The target is an archaeal Lon protease from the Stenosarchaea group, possibly just one domain of it.

Target sequence: MEGDSASISIATAVISALENIPVDQSVAMTGSLSVRGDVLPIGGATYKIEAAALAGIKKVIIPKSNEDDVLIEEAYKGKIEIVPVTNIIEVMEHSLVGVDKKRIMEKLTKLTNLKLNLDIPEVVPT

Starting binder: DDDDDDDDDERWFRRILILTHPVKKILMKLVVAVVAERLGIKEEDVSKEAAKAYLLDAFDVAANRNRQMRKQARIAKKAFKKLQ

Here is the predicted structure of the unmutated complex.
Amino acid sequence: MEGDSASISIATAVISALENIPVDQSVAMTGSLSVRGDVLPIGGATYKIEAAALAGIKKVIIPKSNEDDVLIEEAYKGKIEIVPVTNIIEVMEHSLVGVDKKRIMEKLTKLTNLKLNLDIPEVVPT
Amino acid sequence: DDDDDDDDDERWFRRILILTHPVKKILMKLVVAVVAERLGIKEEDVSKEAAKAYLLDAFDVAANRNRQMRKQARIAKKAFKKLQ
Repeated sequence: MEGDSASISIATAVISALENIPVDQSVAMTGSLSVRGDVLPIGGATYKIEAAALAGIKKVIIPKSNEDDVLIEEAYKGKIEIVPVTNIIEVMEHSLVGVDKKRIMEKLTKLTNLKLNLDIPEVVPT
Repeated sequence: DDDDDDDDDERWFRRILILTHPVKKILMKLVVAVVAERLGIKEEDVSKEAAKAYLLDAFDVAANRNRQMRKQARIAKKAFKKLQ
């Protein structure tokens, strides 16, 4: 597994931890992440999808920009869902599970649409 | 990728620094929103130190819950500390 392709998985796992919402363990993902939350293309998308299918993964999230590069053998198409995505919100929509998912996705979508520049104010509520 | 393995923490660290700078920006925005909600304050009132503390804890939790990403989450945590 290439290090560049782990950005969306690290971001998703950390957000899952922050919001205390599970990541679906039957979902794999590969993709690089821009500072604006865009999912950027990676190398070896077909290989990674086929490896996930052999491992019993039900859904693989990939960059939309890789969608046309993917040539999956017909035998795998019935076993695995390929989900092309363009941003981190779509990644989380297809990978987070749990009762709070709707509320959390609404929060995250609003945040992403605001295109946040984090300059945290120097106010300490202690 | 057996080569560079002993440099691996530093080379991997540099790769993670480059890759996690965009991730840091996104994660800090989300951490600020989470902290504001939990404290009942406006996002603009969330202190940098509070947001950082929550994020560092989240890296630890992510590493615990996701064994396949434990090394990557720990390296990303170190990279986040250095991007201050």

Every structure here is computed, and whether binding rises or falls is a prediction that no experiment has checked.

We begin with Leu55Met/Gln72Tyr. The binder's Leu55, in helix 2, only grazes target Val14, while Gln72, in helix 3, rests on target Ile10. Predicted binding is sharply reduced, and we keep the starting design as the parent. The variant has no reliable pose. Tyrosine may be too bulky here, but we cannot separate the two edits.

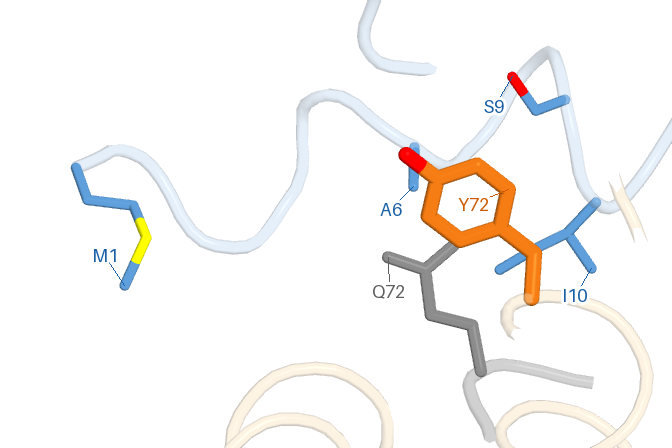
Gln72Tyr near target Ala6, Ser9 and Ile10, with the old side chain gray, the new one orange and the target's residues blue. In every panel, a dashed line is a polar contact in that particular model; a bond that most other predictions lack is treated as absent in the text.

Next is Ala58Ile, where a small helix 2 residue lies against target Leu18. This reduces predicted binding, and the parent stays. Again no convincing pose emerges. Isoleucine branches right beside the backbone, which may be awkward where a helix meets the target closely.

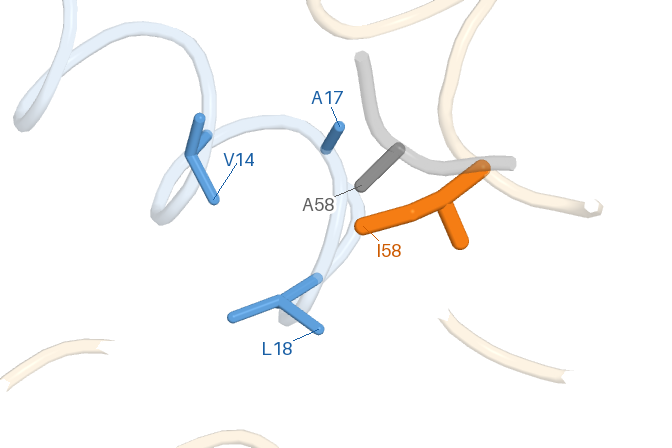
Ala58Ile beside target Val14, Ala17 and Leu18.

Now consider Val34Glu/Asp45Glu. Val34, in helix 1, brushes target Leu18, Glu19 and Lys107, and Asp45 sits in a loop without lasting contact. Predicted binding is greatly reduced, so both edits are dropped. With no dependable pose, we can only suspect that a new carboxylate is unwelcome beside the target's greasy Leu18 and acidic Glu19.

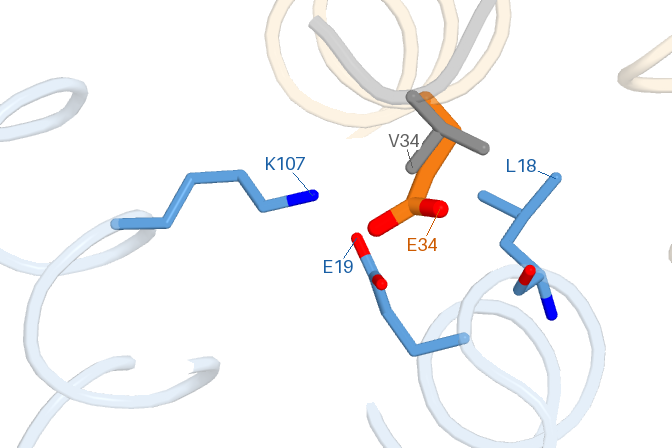
Val34Glu near target Leu18, Glu19 and Lys107, with the variant superimposed on the parent's pose.

Leu30Tyr changes a helix 1 residue that nestles against target Ile15, Leu108 and Leu111. Predicted binding is greatly improved, and this variant becomes the parent. Tyrosine keeps those contacts, extends to target Ile104, Lys107 and Glu19, and hydrogen-bonds to Glu19. The ring probably fills the hydrophobic patch more completely, while its hydroxyl suits the polar rim.

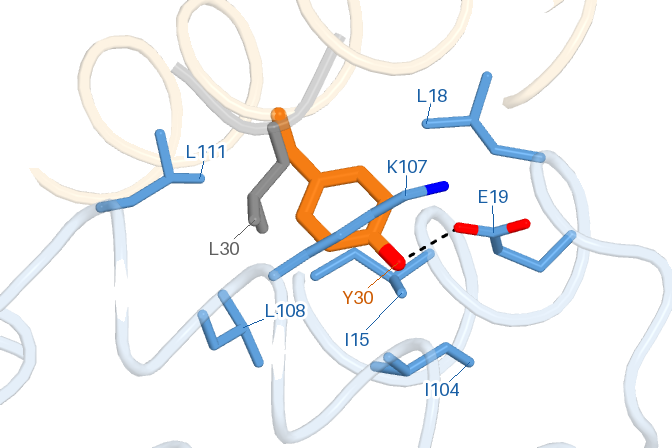
Leu30Tyr among target Ile15, Leu18, Glu19, Ile104, Lys107, Leu108 and Leu111.

Back in helix 2, Val61Lys replaces a valine that leans on target Ala17. Here predicted binding is reduced, and valine stays. The lysine hardly reaches Ala17, and the binder shifts, losing Asn66's hydrogen bond to target Gln25 and helix 3 contacts with target Ile10 and Ala13. A long, charged chain seems a poor substitute for a compact nonpolar one.

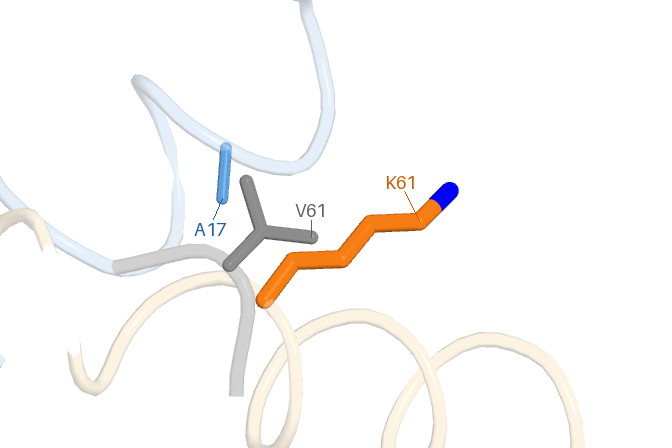
Val61Lys next to target Ala17.

Gln72Pro returns to the glutamine resting on target Ile10. The result is reduced predicted binding, so we keep the parent. Proline makes only a glancing contact with Ile10, although the binder's Met69 now meets that residue. Lacking a backbone NH, proline may also disturb helix 3.

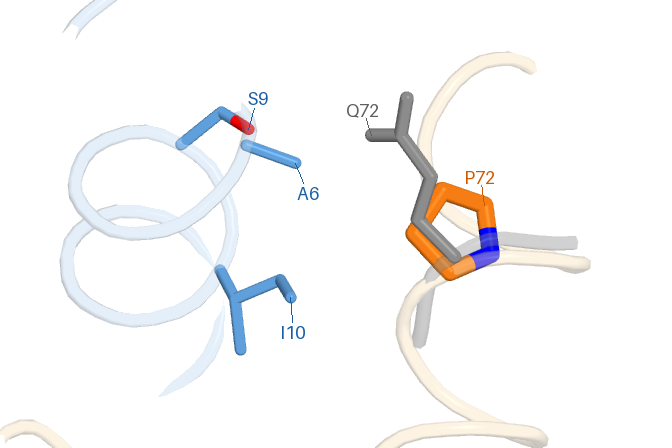
Gln72Pro near target Ala6, Ser9 and Ile10.

Leu19Met/Tyr30Leu alters two helix 1 residues: Leu19, which lies on target Asp4 and Ser7, and the tyrosine spanning the patch around target Ile15 and Leu108. Predicted binding is heavily reduced, and neither edit survives. Met19 skims target Asp4 and Ile10, while Leu30 holds only Ile15 and cannot hydrogen-bond to Glu19. Given what Leu30Tyr does alone, the reversal is the likely main cause.

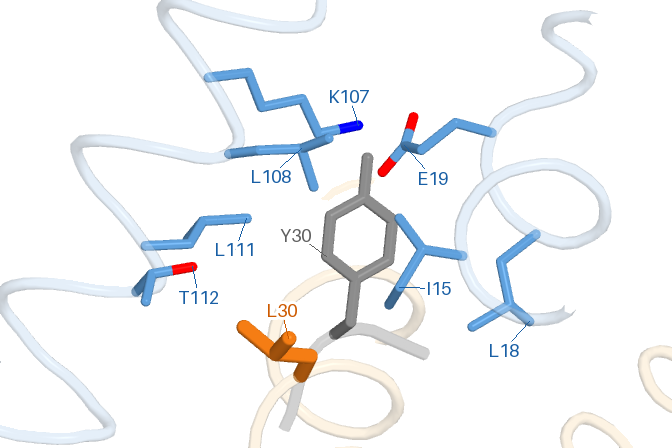
Tyr30Leu among target Ile15, Glu19, Lys107, Leu108 and Leu111.

In helix 3 we have Gln68Arg/Ala73Val. Gln68 lightly touches target Gln25 and Ile57, and Ala73 has no consistent partner. The pair improves predicted binding and joins Tyr30 in the new parent. Arg68 brushes the same residues plus target Val27, and Val73 just reaches target Ala13. Such faint contacts do little to explain the gain, and neither edit can be credited alone.

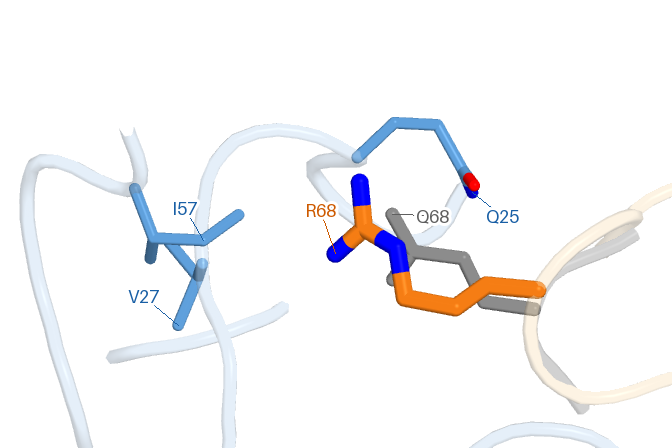
Gln68Arg near target Gln25, Val27 and Ile57.

Then comes Leu19Lys, at a leucine that in this parent only skims target Gly3 and Ser7. Predicted binding is essentially unchanged, and we retain leucine. The lysine lies against target Asp4, but without a salt bridge. This edge position is probably exposed enough to accept either side chain.

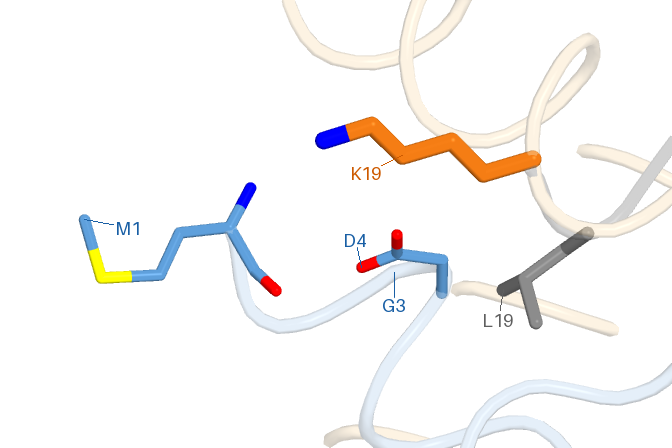
Leu19Lys near target Met1, Gly3 and Asp4, with the parent superimposed on the variant's pose.

Arg38Ala shortens a helix 1 arginine that hydrogen-bonds to the backbone of target Leu18. We see reduced predicted binding, so arginine stays. Alanine makes no steady contact, having neither the reach nor the donor groups, and the lost bond likely accounts for the drop.

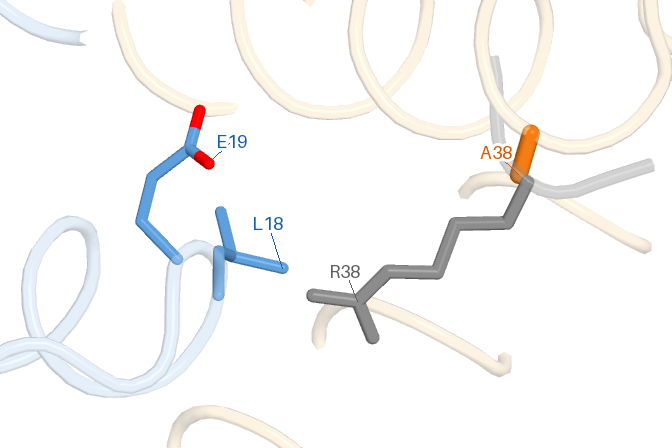
Arg38Ala near target Leu18 and Glu19.

Take Ile26Phe/Tyr30His, both in helix 1. Ile26 sits on target Leu33, and Tyr30 covers its hydrophobic patch while bonding to target Glu19. Predicted binding is reduced, and the parent stands. Phe26 adds target Ile15, Gly37 and Ile88. His30 keeps the hydrogen bond but loses target Ile104, Lys107 and Leu111. That suggests tyrosine's coverage matters beyond its bond, though Phe26 could share the blame.

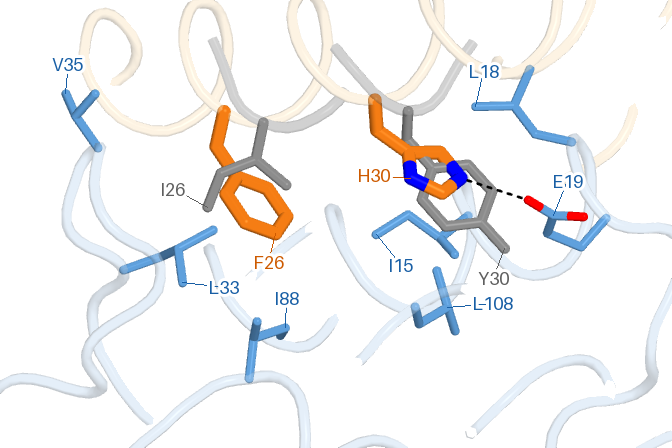
Tyr30His and Ile26Phe among target Ile15, Glu19, Leu33, Ile88 and Leu108.

Met69Phe swaps a helix 3 methionine lying across target Ser9 and Ala13. This leaves predicted binding about the same, and the edit is not kept. The ring retains Ser9 and trades Ala13 for target Met29, while the binder's Arg68 settles against target Ala28 and Ile57. Apparently either large hydrophobic side chain serves.

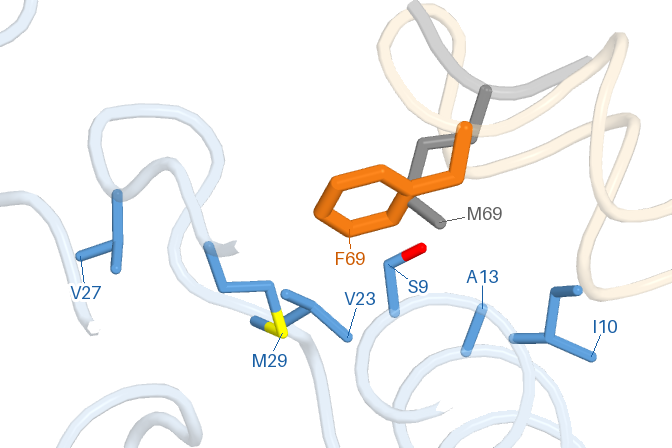
Met69Phe near target Ser9, Ala13 and Met29.

With Ala58Leu we revisit the alanine facing target Leu18. Predicted binding is effectively unchanged, so alanine remains. Leucine touches both Leu18 and target Ala17. Elsewhere, the binder's Lys29 gains a hydrogen bond to the backbone of target Lys115, while Tyr30 loses its bond to target Glu19. Since leucine is tolerated, isoleucine's trouble in the earlier parent was probably shape more than size.

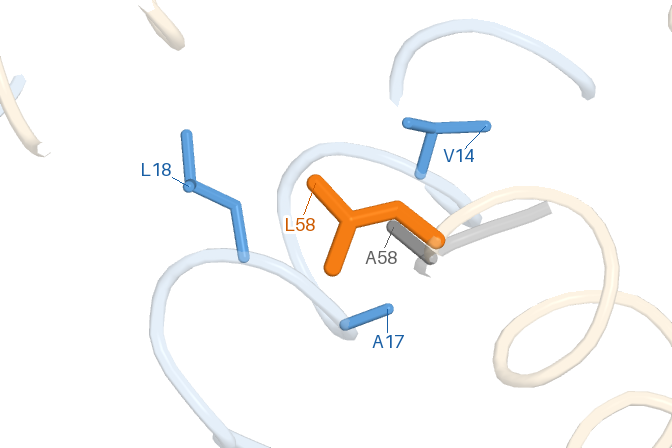
Ala58Leu beside target Val14, Ala17 and Leu18.

Ile18Lys/Ile26Met changes a helix 1 isoleucine with no stable target contact, along with the one resting on target Leu33. Together they reduce predicted binding and are set aside. Lys18 still finds no partner, while Met26 keeps Leu33 and adds target Ile88. The contacts do not explain the loss, and either edit could be responsible.

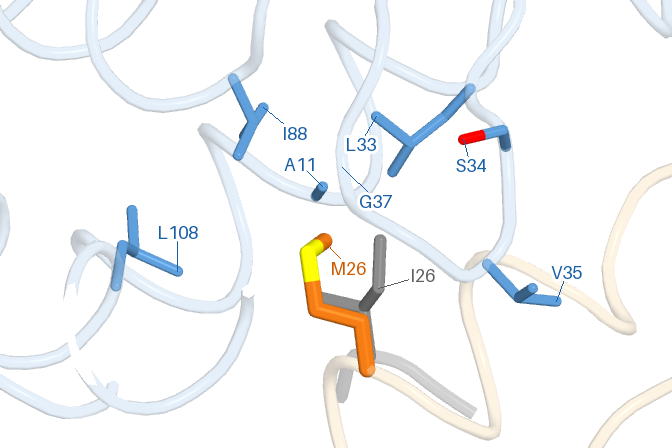
Ile26Met near target Leu33, Val35 and Ile88.

Also in helix 1 is Val23His/Leu27Val. Val23 meets target Ser7, and Leu27 presses against target Val14 and Ile15. Predicted binding is strongly reduced, and we stay with the parent. No trustworthy pose forms. The shorter valine may leave a hydrophobic gap, the histidine may crowd the target, or both.

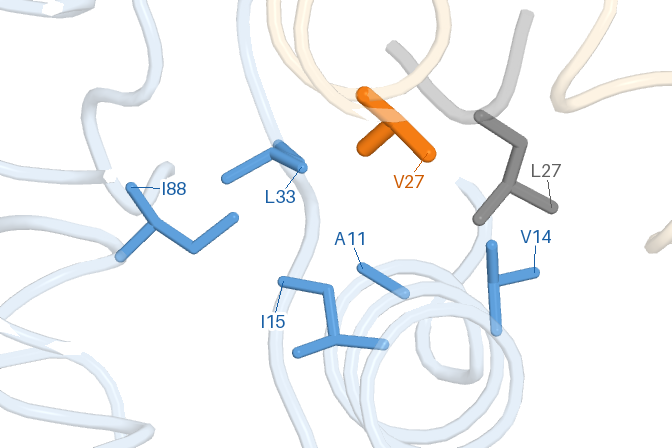
Leu27Val near target Val14, Ile15 and Leu33.

Arg15Trp/Lys29Glu edits helix 1 residues that lie against target Met1 and Leu111, respectively. Predicted binding comes out roughly unchanged, and the parent is retained. Trp15 loses Met1, which the binder's Ile75 now touches. Glu29 keeps Leu111 and forms a salt bridge with target Lys115. The edits may offset each other, or an exposed salt bridge may simply be worth little.

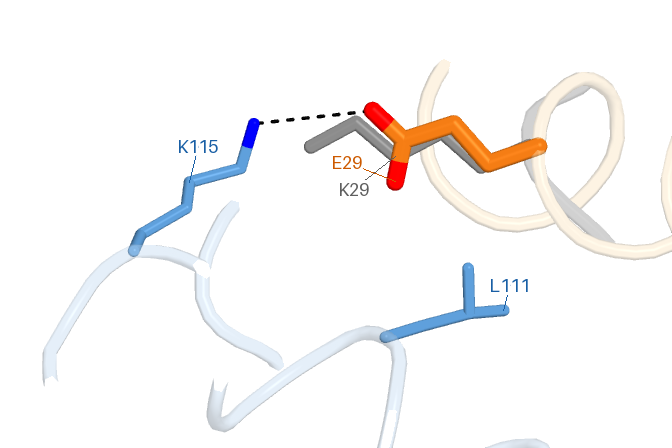
Lys29Glu beside target Leu111 and Lys115.

The best design overall is therefore Leu30Tyr/Gln68Arg/Ala73Val, with a confidently modelled interface and predicted binding greatly improved over the start.

Final binder: DDDDDDDDDERWFRRILILTHPVKKILMKYVVAVVAERLGIKEEDVSKEAAKAYLLDAFDVAANRNRRMRKQVRIAKKAFKKLQ

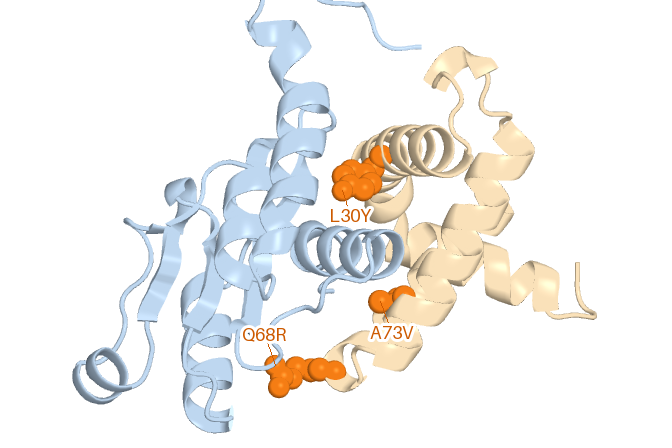
The final complex, with the target pale blue, the binder pale orange and the side chains that differ from the start as orange spheres.

So what does this target want? The predictions favor a hydrophobic binder face over target Ala13, Val14, Ile15, Ala17 and Leu18, supplied by Leu27, Val31, Ala58, Phe59, Val61 and Ala62, with Pro22 and Ile26 covering target Leu33. The clearest preference is tyrosine at binder position 30, reaching across to target Leu108 and Leu111 with its hydroxyl at Glu19.

Around that core, the predictions favor a long hydrogen-bond donor at binder position 38, a compact nonpolar residue at 61, and Arg68 with Val73 as a pair. The binder's Glu37, Arg65 and Asn66 make polar links to target Lys107, Asn20 and Gln25, though none is tested by an edit. Binder position 58 accepts alanine or leucine, 69 methionine or phenylalanine, and 19 leucine or lysine.

The predictions argue against isoleucine at 58, lysine at 61, proline at 72 and alanine at 38. On evidence from paired edits only, they also caution against shrinking Leu27, putting a negative charge at 34, or enlarging Val23, Ile26 or Gln72. Added contacts alone are no guarantee of better predicted binding.